The target was an extradiol ring-cleavage dioxygenase class III enzyme subunit B domain-containing protein from Gordonia.

Target sequence: MLAQIAVIPSAPLLVPELAGPAATDTEPVRAAVLAAGNRLAQASGQWIAVGVGTGDHCAVSGDFGAYGVPVPIRLPHPSESTAPPPLSMLLAGWLAGQSRPQPSSVSPVIVDPETTPAAAGALGADLAAITASAEQNIGLLVVADGATALSPAAPGGGERASAWALQRRIDAAVAAVDPDGLSRLPVDECATEGVETRAAWQVLAGVLSSLPPMTSRVGYAAAPFGVGYTVATLQPVGTP

Starting nanobody, numbered sequentially along the chain: EVQLVESGGGLVQAGGSLRLSCVASGINSDLRFVAWYRQPPGNERDWVATIFYDLVTYADSVKGRFTVSRDNAKNTLYLQMNSLEPEDTATYYCWDRYRKIWGQGTLVTVSS

Modelled complex:
């Protein structure tokens, strides 16, 4: 059964080696991510990781060399692929390695950023169905960012009220466990406001709409670097 | 372009067994999120089973009789069908959920 969901940012700065002099500024979001990873690991040693990326397959190992430091990760799953994992899967592998106990498998679901809301929702429903039928507990890790332009230094002309409005919609939907709020995120608005991981949010919507009621615990929701970062755990009603 | 080809269908007596294969070919053709469907004569396609990495789930009508497995080295998905009954008569298709492609199907006929 699907026993636990965790939501983390798609941000290289979560990795301490990549944060550099800003490591103190990233500690609150990193601490929330590590706590979410440990909760996921306590619920299941078998993870499904959902995130956007190019391609639909990746290797069982990789590193963050493209982001400055070749911090190695493992992403244990049945695969013959040699394709480098996209950032979302590098972060999933990093978190798996930081979590205790470490999961024995992390099965990637790489979602094309151009996936339509309906197609993303259908994928989520399929994931919910197969995990609901599993005899073992399954953990779902969703790697997704919010809007950009949430600070004066943001690319594309700085802070925008429309970006904040979109970020608040995302955060409200996560906090309320509102799959309709996520599924209705408009493609064009997400593109304009820099939610490049929109499809991953909409896979999560499909999962949530296909499961019994869940509760949400938000460990972090802020934009200290101009990008909306949300860390949350979602679990079946009655989970301690 | 990825293509899926089913094989292994045929005529079998009730109570018998068959093993179907779904072979993927083409660039980047590995099978990780795939389903078996069947279309009985004159009816719509019914879901049979899904495999996602190491997870397998079955329709209630086939649980305990059908088994899905995968051989990654051969890029092949299998459907082992045991204790076949006339109502299992259908054209069987594999469906790559991720790429949204169907195979051409293989006919299974179970005689009483």
């Amino acid at each position: 059964m699907l026993a636990q969901i965790a939501v983390i940012p798609s941000a290289p700065l979560l990795v301490p080696e990549l944060a550099g002099p800003a490591a103190t500024d990233t500690e609150p979001v990193r601490a929330a991510v590590l706590a979410a990873g440990n909760r996921l690991a306590q619920a299941s040693g078998q993870w499904i990781a959902v995130g956007v990326g190019t391609g639909d397959h990746c290797a069982v190992s990789g590193d963050f060399g493209a982001y400055g430091v070749p911090v190695p990760i493992r992403l244990p799953h049945p695969s013959e692929s040699t394709a480098p994992p996209p950032l979302s899967m590098l972060l999933a592998g990093w978190l798996a390695g930081q979590s205790r106990p470490q999961p024995s498998s992390v099965s990637p679901v790489i979602v094309d950023p151009e996936t339509t809301p309906a197609a993303a929702g259908a994928l989520g429903a399929d994931l919910a169905a197969i995990t609901a039928s599993a005899e073992q507990n399954i953990g779902l890790l969703v790697v997704a960012d919010g809007a950009t332009a949430l600070s004066p230094a943001a690319p594309g002309g700085g802070e925008r009220a429309s970006a904040w409005a979109l970020q608040r919609r995302i955060d409200a939907a996560v906090a309320a466990v509102d799959p309709d709020g996520l599924s209705r995120l408009p493609v064009d608005e997400c593109a304009t406001e820099g939610v490049e991981t929109r499809a991953a949010w909409q896979v999560l919507a499909g999962v949530l709409s296909s499961l019994p009621p869940m509760t949400s615990r938000v460990g972090y929701a802020a934009a200290p670097f101009g990008v909306g970062y949300t860390v949350a755990t979602l679990q079946p009603v009655g989970t301690p | 372009e990825v293509q899926l080809v089913e094989s292994g269908g045929g005529l079998v007596q009730a109570g018998g067994s068959l093993r179907l294969s779904c072979v993927a070919s083409g660039i980047n053709s590995d099978l990780r999120f795939v389903a078996w469907y069947r279309q009985p004569p004159g009816n719509e396609r019914d879901w049979v089973a899904t495999i996602f990495y190491d997870l397998v789930t079955y329709a209630d009508s086939v649980k305990g009789r059908f088994t899905v497995s995968r051989d990654n080295a051969k890029n092949t998905l299998y459907l082992q069908m045991n204790s076949l009954e006339p109502e299992d008569t259908a054209t069987y298709y594999c469906w790559d959920r991720y790429r949204k492609i169907w195979g051409q199907g293989t006919l299974v006929t179970v005689s009483s």

All structures and binding effects below were computed, and would need confirming by experiment.

Mutant 1 changed arginine 32 to serine and phenylalanine 33 to tryptophan in the nanobody's CDR1. Arg32 had grazed target Asp56 and His57, while Phe33 had rested on the target's helical Leu123 and Leu127. Predicted affinity turned out much higher than for the starting design, and this mutant became the reference. Ser32 hydrogen-bonded to target His57, and Trp33 extended its coverage of the helix to Asp126 and Ile130. Both the short polar group and the larger ring may have contributed.

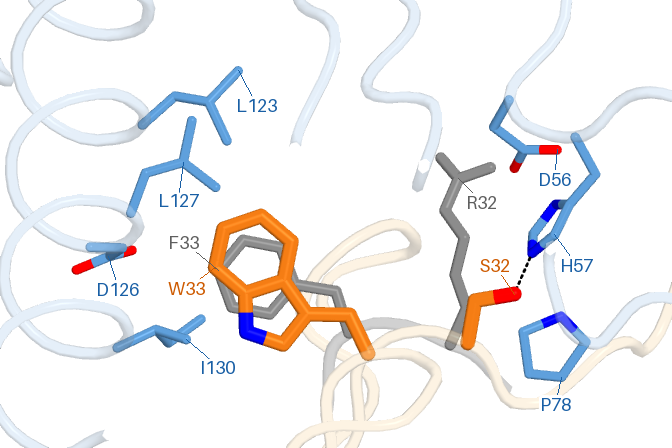
Arginine 32 to serine and phenylalanine 33 to tryptophan near target His57, Leu123 and Leu127, with old side chains gray, new ones orange and target residues blue. Dashes in these pictures mark polar contacts in a single prediction; the text follows the consensus of the predictions, so the two can differ.

Mutant 2 changed serine 32 to aspartate, tryptophan 33 to phenylalanine, leucine 55 to isoleucine and lysine 100 to asparagine. Ser32 had bonded to target His57, Trp33 had covered the helix, Leu55 in CDR2 had touched target Ile138, and Lys100 in CDR3 had lacked a lasting partner. The modelled interface was plausibly less stable than the reference's. Asp32 kept the bond, Ile55 added target Ile130, and Asn100 remained unengaged. Phe33 touched only target Ile130, so reduced helix coverage was a possible cause.

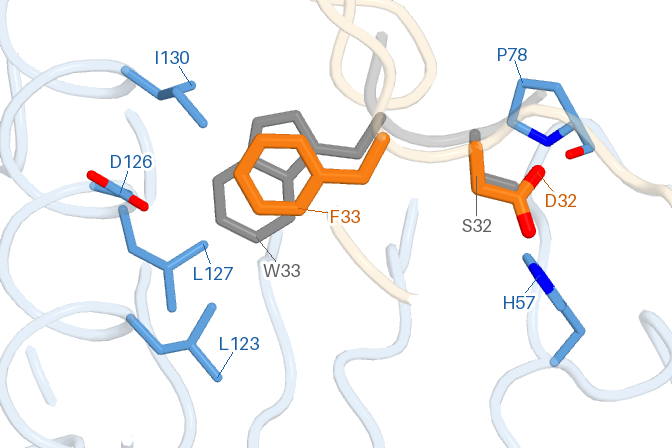
Tryptophan 33 to phenylalanine and serine 32 to aspartate, with target His57, Leu123, Leu127 and Ile130.

Mutant 3 changed serine 32 to aspartate, tyrosine 53 to phenylalanine, threonine 57 to glycine and arginine 97 to histidine. Ser32 had bonded to target His57, and Tyr53 had lain against target His77, Pro78, Ser107 and Pro108, hydrogen-bonding to the Pro108 backbone. Thr57 had touched target Ser133, and Arg97 had met target Leu123 and formed a salt bridge with Asp126. Together the changes seemed to hurt predicted binding severely. Asp32 kept its bond, but Phe53 lost the backbone bond, and Gly57 and His97 hardly reached the target. Losing the salt bridge and the tyrosine hydroxyl probably added to the penalty.

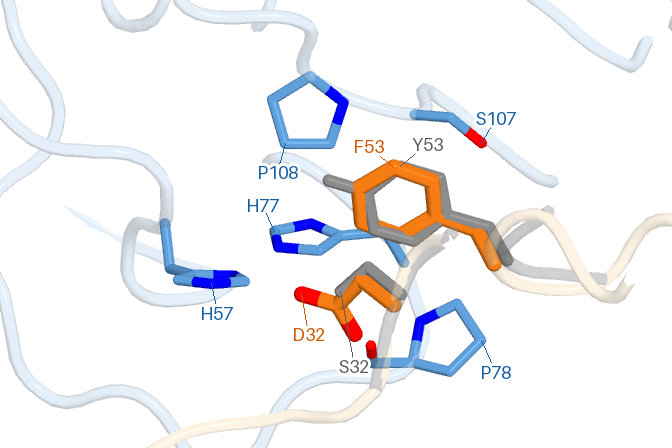
Tyrosine 53 to phenylalanine and serine 32 to aspartate, with target His57, His77, Pro78 and Pro108.

Mutant 4 changed leucine 55 to glutamine and arginine 97 to tryptophan, replacing the partners of target Ile138 and of Leu123 and Asp126, respectively. It was predicted to underperform the reference by a wide margin. Gln55 only skimmed target Gln46, Ile130, Ala134 and Ile138, while Trp97 touched Asp126 without pairing with its charge. A polar amide on a largely nonpolar patch, the missing salt bridge, or both could have been responsible.

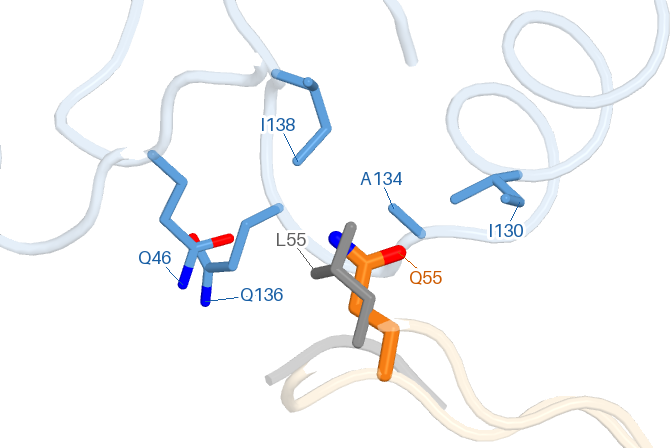
Leucine 55 to glutamine, with target Gln46, Ile130, Ala134 and Ile138.

Mutant 5 changed tryptophan 33 to phenylalanine and phenylalanine 52 to leucine. Trp33 had covered the target helix, and Phe52 had spanned the target's strand residues Ile48, Ser107 and Val109 and helical Leu127 and Ile130. Computed affinity came out far lower. Phe33 retained only target Leu123 and Leu127, Leu52 retained only Ile48 and Ile130, and the nanobody's Ser32 lost its hydrogen bond. The smaller side chains apparently underfilled this hydrophobic surface.

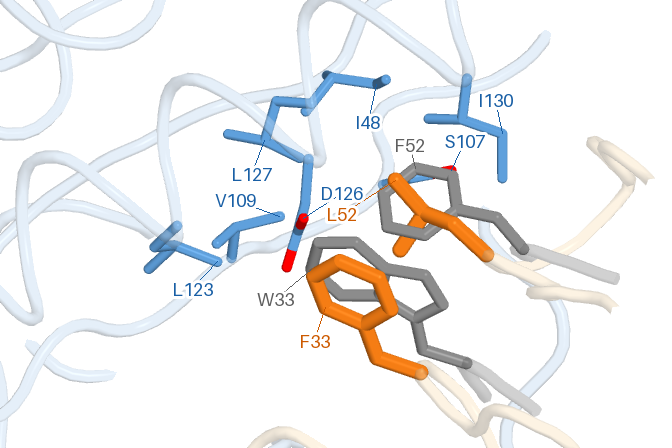
Phenylalanine 52 to leucine and tryptophan 33 to phenylalanine, with target Ile48, Val109, Leu127 and Ile130.

Mutant 6 changed only threonine 57 to valine, at a CDR2 position that had touched target Ser133. The predicted interface was plausibly more stable, and this mutant became the reference. Val57 reached target Ala134 as well as Ser133. Elsewhere, the nanobody's Thr50 met target Ile130, and its Asp54 hydrogen-bonded to target Ser105. Exchanging a hydroxyl for a methyl group probably suited the neighboring alanine while preserving the side chain's shape.

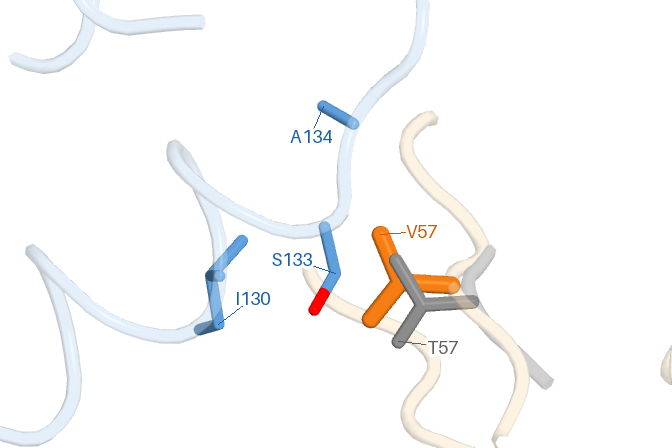
Threonine 57 to valine, with target Ile130, Ser133 and Ala134.

Mutant 7 changed serine 32 to phenylalanine, replacing the hydrogen-bond partner of target His57. The change seemed to hurt modelled binding. Phe32 leaned against the histidine without bonding to it, the nanobody's Thr50 and Asp54 lost their newly gained interactions, and its Tyr98 switched backbone partners on the target. The ring may have been too bulky to leave the surrounding contacts undisturbed.

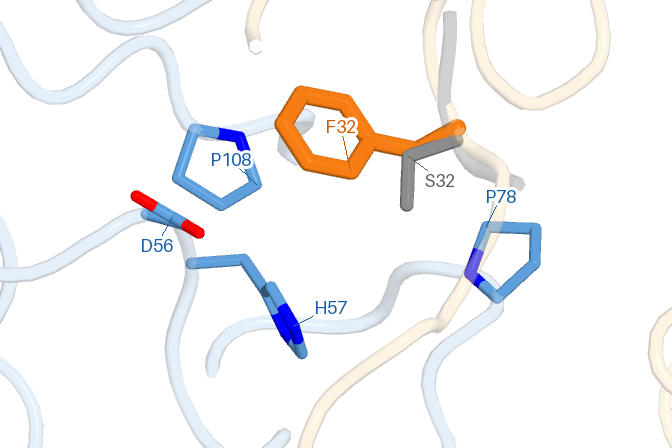
Serine 32 to phenylalanine, with target Asp56, His57, Pro78 and Pro108.

Mutant 8 changed tyrosine 53 to valine and leucine 55 to phenylalanine. Tyr53 had stretched from target His77 to the Pro108 backbone, and Leu55 had touched target Ile138. The pair was predicted to fall far short of the reference. Phe55 added target Ile130, but Val53 kept only Pro78 and Ser107. Valine's shorter reach and lack of a hydroxyl offered a likely explanation, although the changes were not separated.

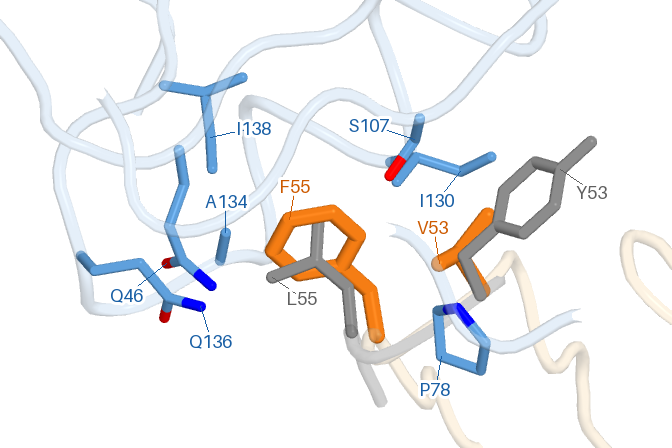
Tyrosine 53 to valine and leucine 55 to phenylalanine, with target Pro78, Ser107, Ile130 and Ile138.

Mutant 9 changed aspartate 54 to serine. Asp54 had touched target Pro78 and hydrogen-bonded to Ser105. Predicted affinity was essentially unchanged, and the reference was retained. Ser54 kept the proline contact without the bond, which suggested that this bond contributed little.

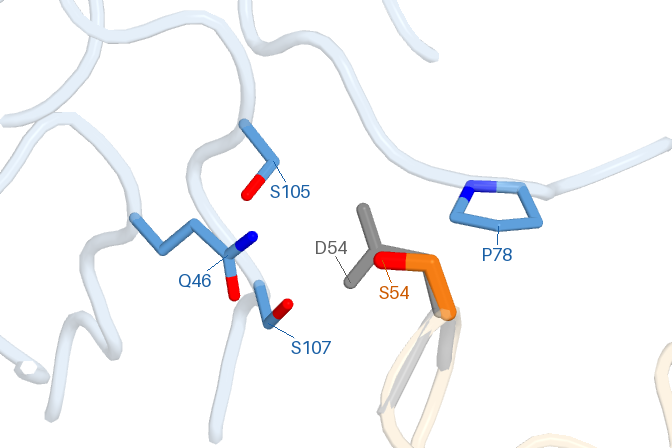
Aspartate 54 to serine, with target Gln46, Pro78, Ser105 and Ser107.

Mutant 10 changed aspartate 30 to arginine, serine 32 to asparagine, phenylalanine 52 to leucine and valine 57 to threonine. Asp30 had touched target His57 and bonded to Ser79, Ser32 had bonded to His57, Phe52 had bridged the target's strands and helix, and Val57 had met Ser133 and Ala134. The computed interface was plausibly much less stable. Arg30 bonded to the backbone of target Glu80, but Asn32 made only glancing contacts, Leu52 held only Ile130, and Thr57 traded Ala134 for Ile130. The losses at several positions probably accumulated.

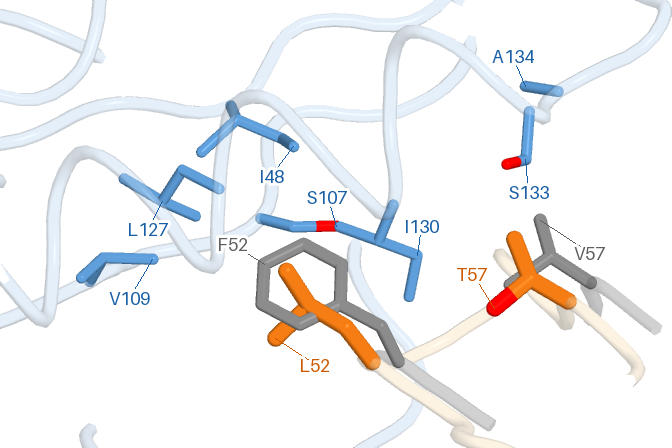
Phenylalanine 52 to leucine and valine 57 to threonine, with target Ile48, Val109, Ile130 and Ala134.

Mutant 11 changed only phenylalanine 52 to lysine, at the position enclosed by target Ile48, Ser107, Val109, Leu127 and Ile130. The change seemed to hurt predicted binding greatly. No reliable binding arrangement emerged, so new contacts could not be assigned. Burying a charge among these mostly nonpolar side chains would be expected to be costly, as would losing the ring.

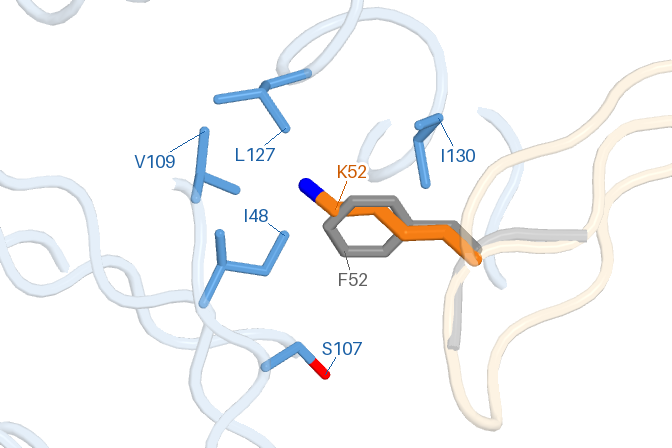
Phenylalanine 52 to lysine, laid onto the reference's pose, with target Ile48, Val109, Leu127 and Ile130.

Mutant 12 changed serine 32 to threonine, again replacing the residue bonded to target His57. It was predicted to underperform the reference. Thr32 kept the bond and pressed against the histidine, while the nanobody's Asp30 lost contact with it. The bond alone was thus apparently insufficient, and even an extra methyl group may have crowded the site.

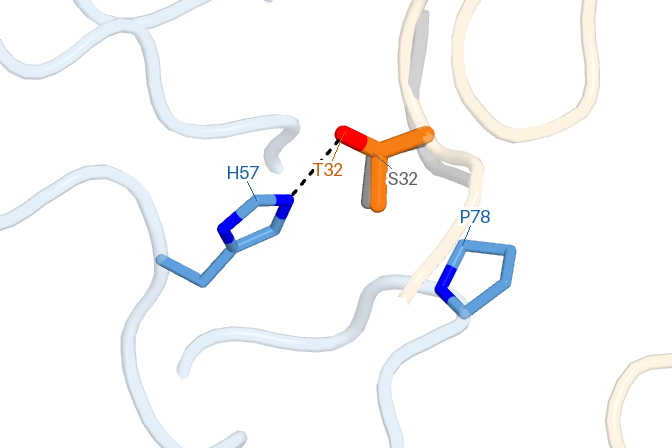
Serine 32 to threonine, with target His57 and Pro78.

Mutant 13 changed asparagine 28 to glycine, aspartate 30 to leucine, tyrosine 98 to phenylalanine and arginine 99 to glutamate. Asn28 had made no persistent contact, and Asp30 had engaged target His57 and Ser79. Tyr98 had touched target Asp56 and bonded to the Pro108 backbone, while Arg99 had brushed Asp56 and His57. Predicted affinity turned out higher, and this mutant became the reference. Gly28 grazed target His57, Leu30 lay against His57 and Ser81, and Phe98 against Asp56 and His57. The nanobody's Leu55 also shifted from target Ile138 to Ala134. Nonpolar contact around the histidine may have helped, but Glu99 sat near the like charge of target Asp56, and the contacts did not fully explain the gain.

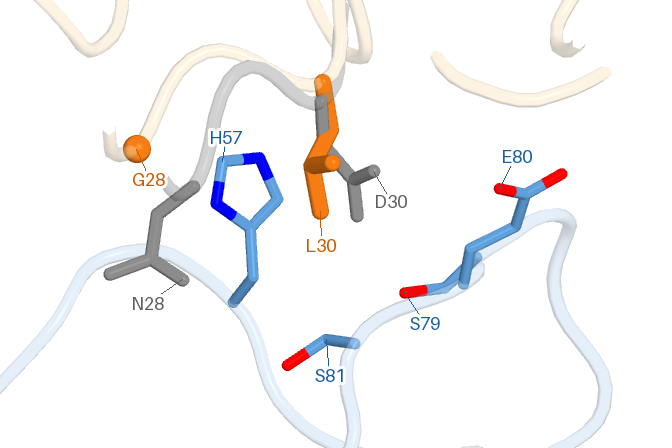
Aspartate 30 to leucine and asparagine 28 to glycine, with target His57, Ser79, Glu80 and Ser81.

Mutant 14 changed serine 32 to asparagine, threonine 50 to serine, arginine 97 to glutamate and phenylalanine 98 to glutamate. Ser32 and Phe98 had engaged target His57, with Phe98 also touching Asp56. Thr50 had touched target Ile130, and Arg97 had paired with Asp126. The modelled interface was plausibly far less stable. Asn32 lost the hydrogen bond, Ser50 disengaged, and Glu98 kept only target Asp56. Glu97 placed a negative charge beside target Asp126, probably turning attraction into repulsion.

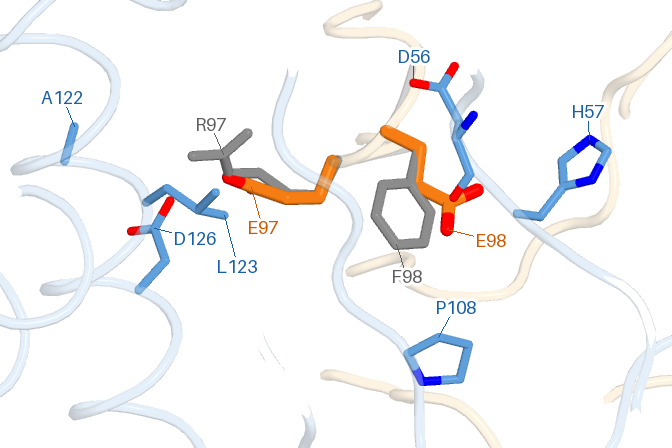
Arginine 97 to glutamate and phenylalanine 98 to glutamate, with target Asp56, His57, Leu123 and Asp126.

Mutant 15 changed leucine 30 to phenylalanine, phenylalanine 52 to tyrosine, aspartate 54 to leucine and valine 57 to isoleucine. Leu30 had touched target His57 and Ser81, Phe52 the hydrophobic patch, Asp54 Pro78 and Ser105, and Val57 Ser133 and Ala134. The set seemed to hurt computed binding badly. Phe30 added target Glu80 and Ile57 added Ile130, but Tyr52 lost Val109 and Leu127. Leu54 made no hydrogen bond, and the nanobody's Tyr53 lost its own. The added hydroxyl at position 52 may have fitted the nonpolar site poorly and displaced the loop.

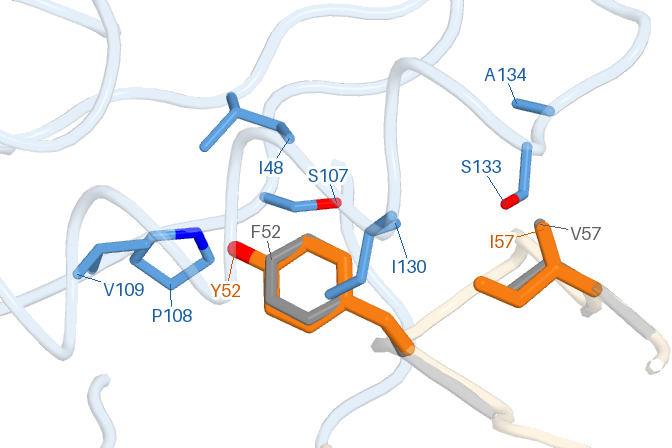
Phenylalanine 52 to tyrosine and valine 57 to isoleucine, with target Ile48, Val109, Ile130 and Ala134.

Mutant 16 changed aspartate 54 to glutamate, lengthening the side chain that had met target Pro78 and Ser105. It was predicted to roughly match the reference, which was retained. Glu54 kept the proline contact and hydrogen-bonded to target Gln46, Ser105 and Ser107. As with serine here, hydrogen bonding appeared to matter little, perhaps because water could satisfy the same groups.

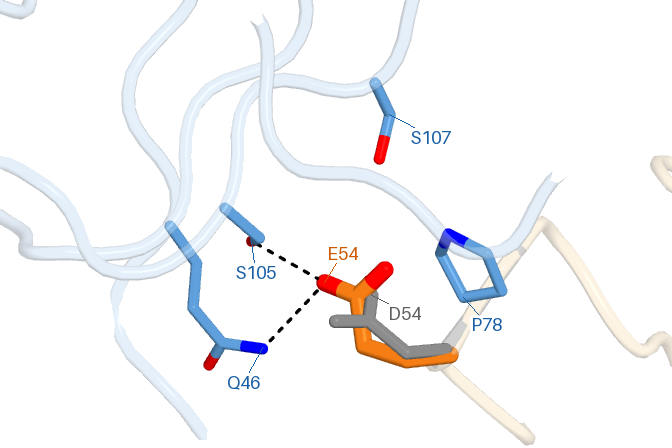
Aspartate 54 to glutamate, with target Gln46, Pro78, Ser105 and Ser107.

Mutant 17 changed leucine 30 to isoleucine, tyrosine 53 to isoleucine, valine 57 to threonine and phenylalanine 98 to histidine. Leu30 had touched target His57 and Ser81, Tyr53 had bonded to the Pro108 backbone, Val57 had met Ser133 and Ala134, and Phe98 had met Asp56 and His57. Predicted affinity was much lower. Ile53, Thr57 and His98 kept their neighbors, but the backbone bond disappeared and Ile30 made only faint contact. These losses and the reversal of the favorable valine change probably combined.

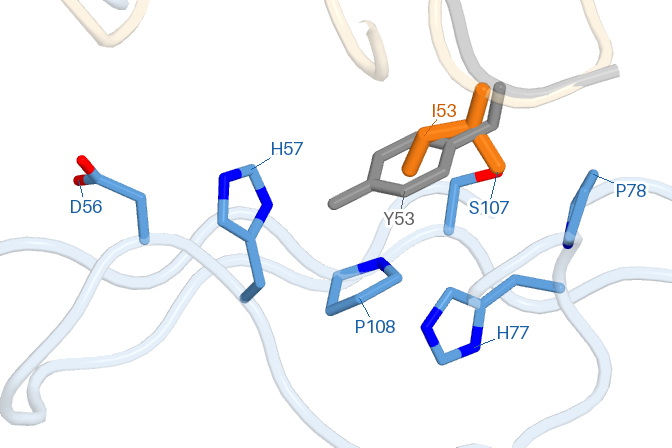
Tyrosine 53 to isoleucine, with target His77, Pro78, Ser107 and Pro108.

The best design overall was mutant 13, which also carried the changes from mutants 1 and 6. It had a confidently modelled interface and was predicted to bind far better than the starting nanobody.

Final sequence: EVQLVESGGGLVQAGGSLRLSCVASGIGSLLSWVAWYRQPPGNERDWVATIFYDLVVYADSVKGRFTVSRDNAKNTLYLQMNSLEPEDTATYYCWDRFEKIWGQGTLVTVSS

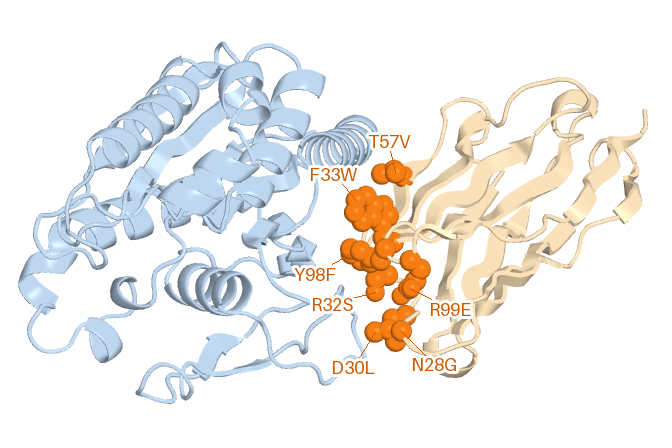
The final complex, with the target pale blue, the nanobody pale orange and side chains that differ from the start as orange spheres.

The predictions favored an aromatic core on the nanobody: Phe52 between the target's strands and helix, Trp33 along target Leu123 to Ile130, and Tyr53 bonded to the target's Pro108 backbone. Around this core they favored a small serine at position 32 for target His57, valine at 57 for target Ala134, and arginine at 97 for target Asp126. Leu30 and Phe98 were favored only as part of a group, and position 54 accepted aspartate, serine or glutamate alike. Single changes argued against lysine at 52 and larger side chains at 32. With less certainty, combined changes argued against shrinking the core aromatics, adding a hydroxyl at 52, removing the one at 53, or giving up the positive charge at 97.